The target is FliT from Shewanella, a chaperone for the flagellar cap protein FliD. The site is a largely helical face that mixes hydrophobic and polar side chains, and the binder is a nanobody, numbered sequentially along its chain. Every structure and outcome here is a computed prediction, and none comes from an assay.

Target sequence: MSELDSINQLIINLFSEIESIPAENEKSDNLVSNLHELFQKRQLFIEKIINNELSVDEKALREQIDLTNQFSNRAQAISQNRKDLLSIGKSNKRKIQVYKTIDSDR

Starting nanobody: EVQLVESGGGLVQPGGSLRLSCAASGRLFFAYSMAWFRQAPGQEREFVAGINWNGDNTLYADSVRGRFTNSRDNSKNTLYLQMNSLRAEDTAVYYCAAVGPLFFGEIPDESNFNYWGQGTLVTVSS

Modelled complex:
């Protein structure tokens, strides 16, 4: 849980940084790539929690799912803004993970 | 760990309708994004429809958009695929698939999903 909280905070900070610069900025592609990597790490943690089913705190898991929804909505907004400027799928050919929309809009 | 069992397949005439169900085991169904895939003879398995954990994000393959409706009932741990206006090319084995929270923005492939049912056969023939 504490490592997951750290990943969540890094994702939040990275969202803010991406949202603070124009989509056509060269730095934007690198930030979005980093965001995708953090989403993949976060996804693996959540899947471990779900798959192990040990002392799963259902309330805590529901909070993570709600946060996933918030992250997904925020990612969708970034993805739509970038789609107006760039080709889809150009910069990342990795397998689809939780927040693929960000990656695919490039 | 989730176990998935599809049902509702069968023989149907072109233009007909069929409703597939996927029963999921476990109390954590609310955390899974779900999808239907299908595989026709001699073809690779292809994405049909996806629906996220709470049902507010859905995605359909172009070949089924407007004819198929993917839905879920988290109180019954069940995923549904309502298939209308069926065509011969819809003939396939249909699979239910699950993964943790996934938002459907673009067509996923089968490698994105960790859990699979055994499949249910749908045959569309006159």
């Amino acid at each position: 849980m504490s490592e997951l909280d750290s990943i969540n905070q890094l994702i939040i900070n990275l969202f803010s940084e991406i949202e603070s610069i124009p989509a056509e900025n060269e730095k934007s592609d690198n930030l979005v790539s980093n965001l995708h990597e953090l989403f993949q790490k976060r996804q693996l943690f959540i899947e471990k929690i779900i798959n192990n089913e040990l002392s799963v705190d259902e309330k805590a898991l529901r909070e993570q799912i709600d946060l996933t929804n918030q992250f997904s909505n925020r990612a969708q907004a970034i993805s739509q803004n970038r789609k107006d400027l760039l080709s889809i799928g150009k910069s990342n050919k990795r397998k689809i993970q939780v927040y693929k929309t960000i990656d695919s809009d490039r | 760990e989730v176990q998935l069992v599809e049902s509702g397949g069968g023989l149907v005439q072109p233009g007909g309708s069929l409703r597939l169900s996927c029963a999921a085991s476990g109390r954590l169904f609310f955390a899974y994004s779900m999808a239907w895939f299908r595989q026709a003879p001699g073809q690779e398995r292809e994405f049909v429809a996806g629906i996220n954990w709470n049902g507010d994000n859905t995605l359909y393959a172009d070949s089924v958009r407007g004819r198929f409706t993917n839905s879920r009932d988290n109180s019954k741990n069940t995923l549904y695929l309502q298939m209308n206006s069926l065509r011969a090319e819809d003939t396939a084995v249909y699979y239910c698939a699950a993964v943790g929270p996934l938002f459907f923005g673009e067509i996923p492939d089968e490698s994105n999903f960790n859990y699979w049912g055994q499949g249910t056969l749908v045959t569309v023939s006159s």

At the outset, the binder's CDR1 lies against target Ile50 and Leu61, its CDR2 against Ile65, Thr68 and Asn69, and its CDR3 spans Gln43 to Gln76. Each design is made from, and compared with, the best so far, called the incumbent.

P101L is predicted to leave the binder's hold on the target much tighter. In CDR3, Pro101 touches target Ile46, Ile65 and Thr68, and its backbone hydrogen-bonds to Gln43. Leucine keeps only the two isoleucines. The pose shifts, bringing binder Arg27 and Leu28 to target Glu53 and drawing binder Ala31 away. The contacts alone do not explain the gain, though a longer, more flexible hydrophobic side chain may fit better. This design becomes the incumbent.

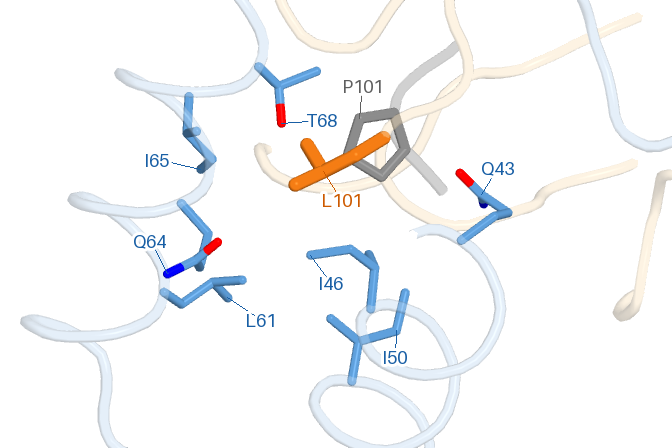
P101L, with the old side chain gray, the new one orange, and target residues including Ile46, Ile65 and Thr68 blue. The close-ups each come from a single predicted structure, whose polar contacts are dashed; the text counts only contacts that most of the models share.

Taken together, F30L/F103I appears to favor binding in the model. In CDR1, Phe30 covers target Glu58, Leu61, Arg62 and Ile65, whereas leucine reaches only Leu61. In CDR3, Phe103 rests on target Ser72, Gln76 and Tyr99, while isoleucine settles against Phe39, Arg42, Phe71 and Ser72. The pose moves, and binder Asn52 and Asn54 gain hydrogen bonds to target Asn69. Aromatic neighbors plausibly suit isoleucine, but neither mutation can be credited alone. Both are carried forward.

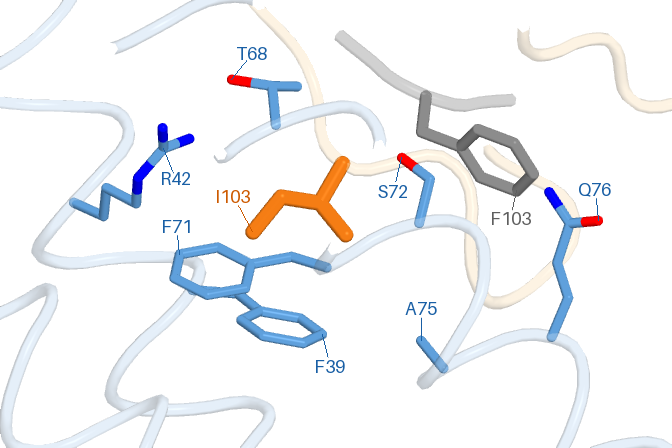
F103I beside target Phe39, Arg42, Phe71 and Ser72.

After L101Y/I103R, the binder is predicted to bind far more loosely. Leu101 sits against target Ile46, Gln64, Ile65 and Thr68, and Ile103 against the two phenylalanines; with the replacements, no reliable pose emerges. Added bulk at one hydrophobic patch or charge at the other could be responsible. The incumbent stays.

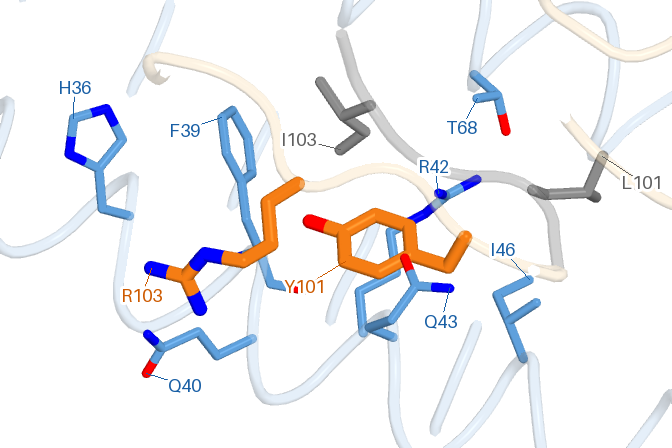
L101Y/I103R laid onto the incumbent's pose, near target Phe39, Arg42, Gln43 and Ile46.

L101A/F104I is expected to weaken the complex greatly, and again the binder cannot be placed with confidence. Alanine probably falls short of the isoleucines that Leu101 touches. Binder Phe104 hydrogen-bonds to target Ser72 and Gln76 through its backbone, which a β-branched residue might distort. Neither mutation is kept.

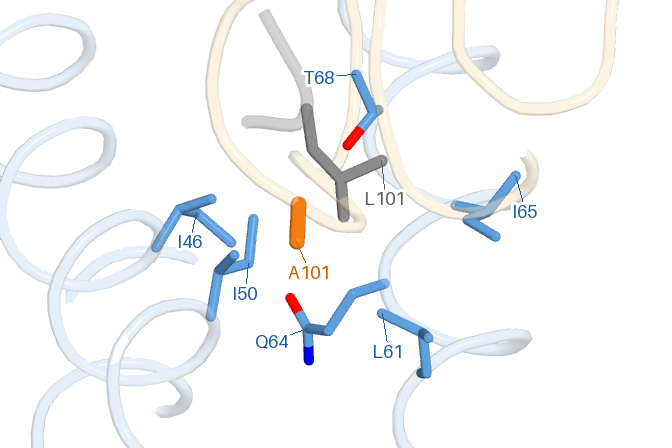
L101A laid onto the incumbent's pose, among target Ile46, Leu61, Ile65 and Thr68.

Per the model, G105N probably impairs recognition of the target severely. Binder Gly105 only grazes target Ala75 and Gln76, yet asparagine leaves no dependable pose. Glycine may allow a backbone turn or close approach that a side chain prevents. The incumbent keeps it.

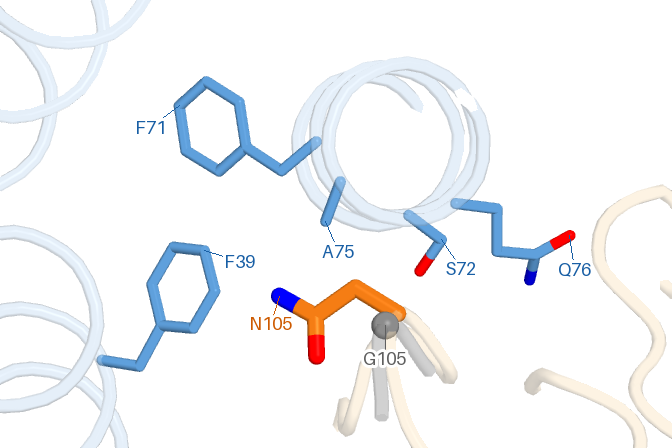
G105N laid onto the incumbent's pose, near target Ser72, Ala75 and Gln76.

W53Y/G100I tightens the binder's predicted hold. In CDR2, Trp53 leans on target Arg62 and Ile65; tyrosine keeps Ile65 and hydrogen-bonds to Arg62. In CDR3, the Gly100 backbone bonds to target Gln43 and Glu47; isoleucine keeps the Gln43 bond and adds packing against Ile46 and Ile50, as binder Ala31 and Tyr32 leave Ile50. The new polar bond, the new hydrophobic cover or both may help. This design is the new incumbent.

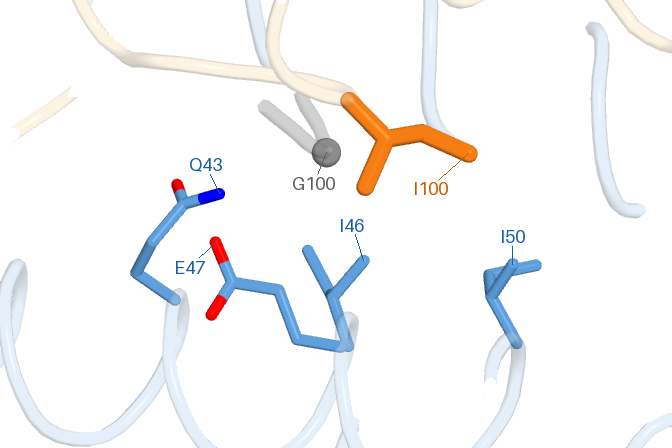
G100I with target Gln43, Ile46, Glu47 and Ile50.

As a pair, R27F/N52Y appears to disfavor modelled binding strongly. Binder Arg27 only brushes target Leu54, but Asn52 now hydrogen-bonds to target Ser72, and neither aromatic replacement finds a lasting contact. The pose shifts, costing hydrogen bonds from binder Asn57, Leu101 and Phe104. Tyrosine may be too large for the asparagine's place, though its effect is not isolated. Both mutations are dropped.

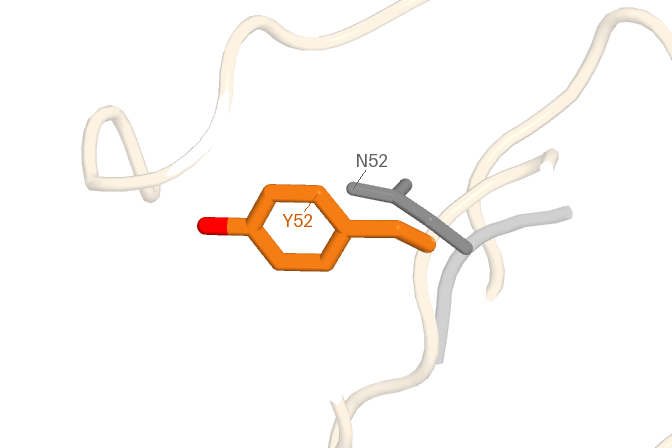
N52Y with the old binder laid onto the new pose, where no target residue is close enough to draw.

After L102K, the model suggests much looser binding. Binder Leu102 lightly touches target Gln43, Thr68 and Ser72. Lysine lies against Gln43, but the pose moves, binder Asn52 and Asn57 lose their hydrogen bonds, and Ile100 leaves target Ile46. Leucine may help shape the loop despite its slight contact, and it stays.

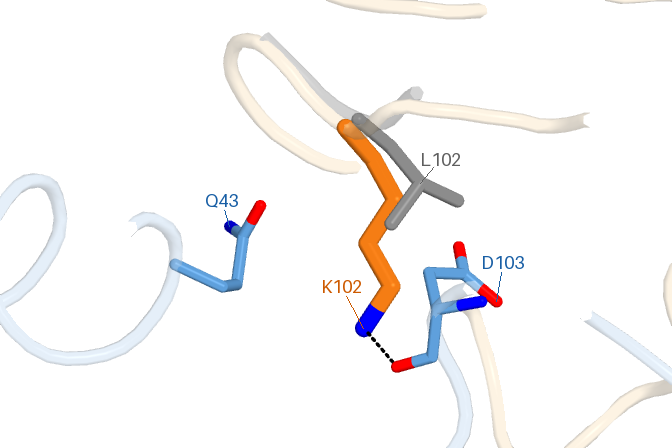
L102K with target Gln43 and Asp103.

L101V is expected to weaken the complex substantially. Valine still touches target Ile46 and Ile65 and trades Gln64 for Thr68, but it lacks the backbone hydrogen bond that Leu101 makes to target Arg42 in the incumbent. Binder Ile100 also loses Ile46. Hydrophobicity alone seems insufficient, perhaps because a shorter, β-branched side chain seats the loop differently. Leucine is retained.

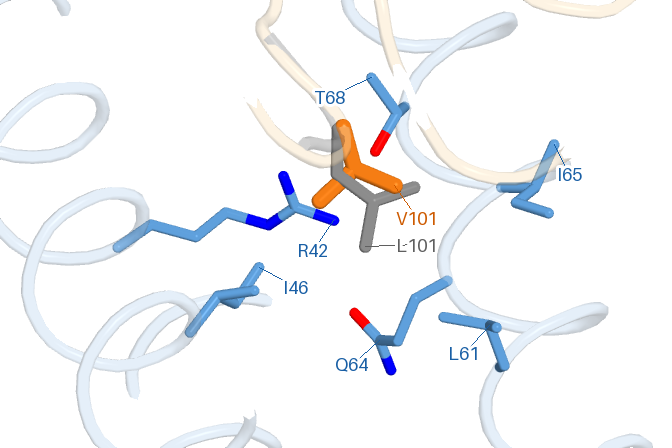
L101V among target Arg42, Ile46, Gln64, Ile65 and Thr68.

In the model, L30F/N57R probably does serious harm to recognition. Binder Leu30 now skims target Arg62 and Ile65, while phenylalanine packs against Leu61 and Ile65. Arginine keeps Asn57's hydrogen bond to target Asn73 and adds Gln76. However, binder Asn52, Ile100 and Leu101 lose their links to target Ser72, Ile46 and Arg42, respectively. Local gains seem to come at their expense, and the incumbent stands.

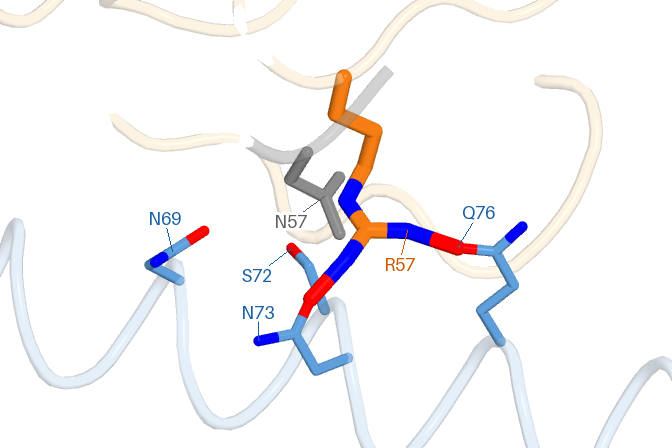
N57R near target Asn69, Ser72, Asn73 and Gln76.

R27L/L101S leaves the predicted hold far looser, with no trustworthy pose. Binder Arg27 has little contact to lose, so suspicion falls on the small, polar serine replacing Leu101 between target Ile46 and Ile65, although the pair cannot prove it. Neither is adopted.

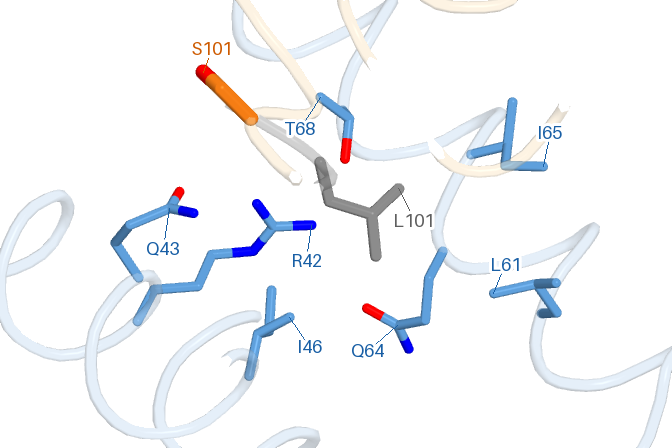
L101S laid onto the incumbent's pose, near target Arg42, Ile46 and Ile65.

Combined, L101V/L102K appears to disfavor computed binding heavily, as each mutation does alone. Valine packs only against target Ile65, and its backbone bonds to Gln43 instead of Arg42, while lysine again rests on Gln43. The pose shifts, CDR1 rearranges its contacts, and binder Asn52 loses target Ser72. Neither mutation rescues the other, so the incumbent remains.

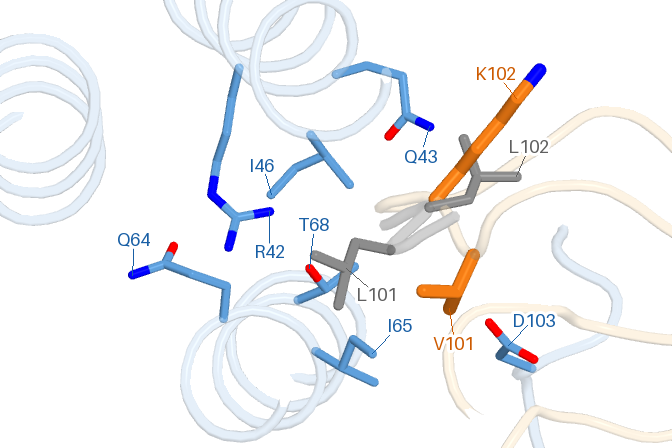
L101V/L102K with target Arg42, Gln43, Ile46 and Ile65.

After L102Q/I103S, binding is likely much looser, by prediction. Glutamine barely reaches target Gln43, and serine keeps none of Ile103's packing against target Phe39, Arg42, Phe71 and Ser72. In the altered pose, binder Asn52 and Asn57 lose their hydrogen bonds. This stretch of CDR3 probably needs hydrophobic character, and both mutations are discarded.

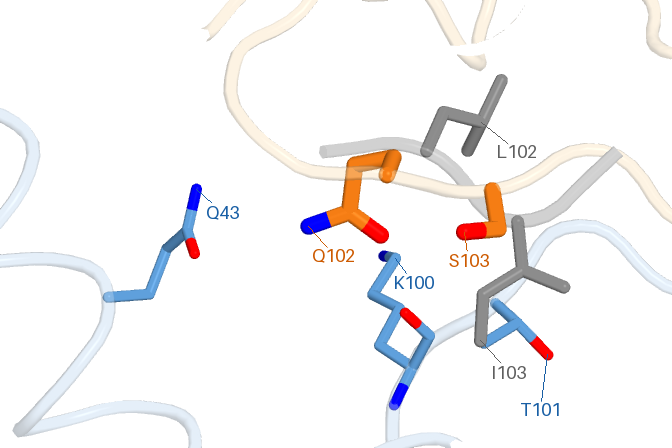
L102Q/I103S with the old binder laid onto the new pose, near target Gln43, Lys100 and Thr101.

L30M/V99K is expected to leave the complex about as strong as before. Methionine packs against target Arg62 and Ile65, which Leu30 only skims. Binder Val99 hardly meets target Gln43 and Glu47, whereas lysine lies on Gln43 and forms a salt bridge with Glu47. The cost of ordering flexible side chains and stripping their water may offset these contacts. The incumbent is unchanged.

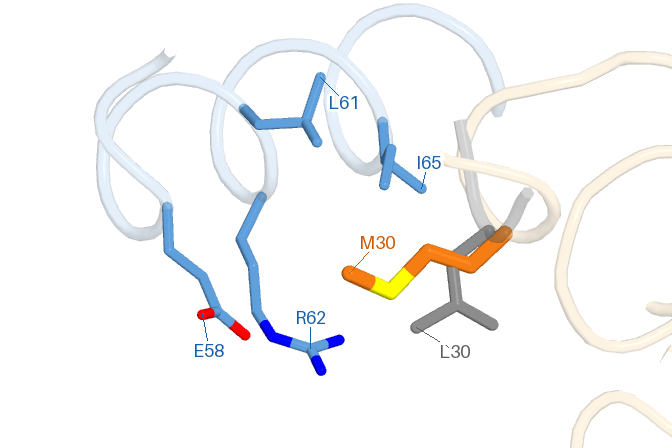
L30M beside target Glu58, Leu61, Arg62 and Ile65.

Per the model, L101Y probably impairs recognition sharply. Leucine's packing and its backbone bond to target Arg42 give way to no credible pose. Tyrosine is the only change here, suggesting that its rigid ring is too large for the space by target Ile46 and Ile65. It is not kept.

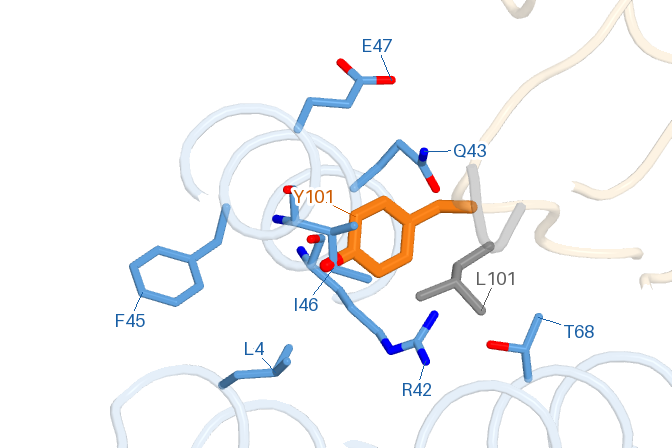
L101Y laid onto the incumbent's pose, near target Arg42, Phe45, Ile46 and Thr68.

N57S/L101V leaves the modelled hold much looser. Serine hydrogen-bonds to target Gln76 in place of Asn57's partner, Asn73. Valine again trades target Gln64 for Thr68 and loses the Arg42 bond. Since L101V alone is very costly, serine's own effect is unclear, and the incumbent stays.

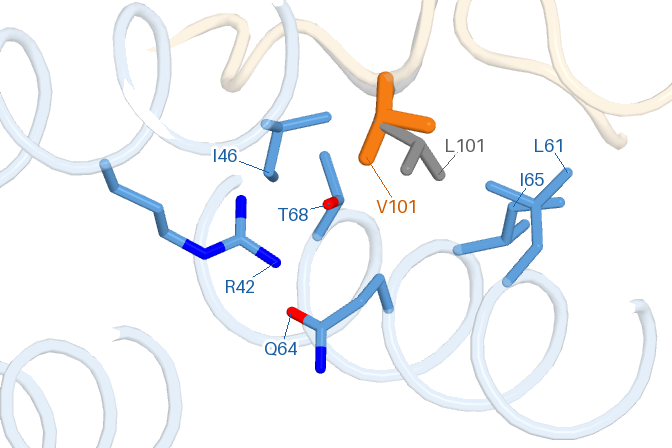
L101V among target Arg42, Ile46, Leu61 and Ile65.

The best design overall carries F30L/W53Y/G100I/P101L/F103I. It has a confidently modelled interface and is predicted to bind far better than the start.

Final nanobody: EVQLVESGGGLVQPGGSLRLSCAASGRLFLAYSMAWFRQAPGQEREFVAGINYNGDNTLYADSVRGRFTNSRDNSKNTLYLQMNSLRAEDTAVYYCAAVILLIFGEIPDESNFNYWGQGTLVTVSS

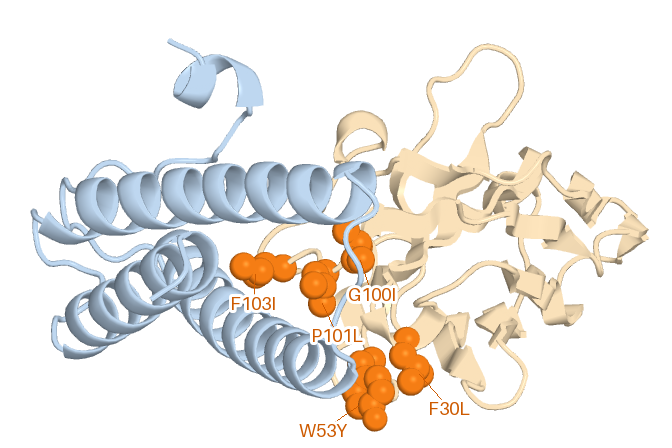
The final complex, with the target pale blue, the binder pale orange, and side chains that differ from the start as orange spheres.

The predictions favor a hydrophobic CDR3 of closely matched shape. The clearest preference is for leucine at binder position 101, against target Ile46, Gln64 and Ile65, where proline, valine and tyrosine each fare much worse. Isoleucines at binder positions 100 and 103, each introduced alongside another mutation, cover target Ile46 and Ile50 and target Phe39 and Phe71, respectively. Binder Leu102 and Gly105 are best preserved despite their slight contact.

Around this core, the favored design hydrogen-bonds through its CDR3 backbone to target Arg42, Gln43, Ser72 and Gln76, and through binder Asn52, Tyr53 and Asn57 to target Ser72, Arg62 and Asn73. Binder positions 30 and 99 look more tolerant. The predictions argue against small, polar or charged replacements at binder positions 101 to 103, and against extra peripheral contacts that disturb the core.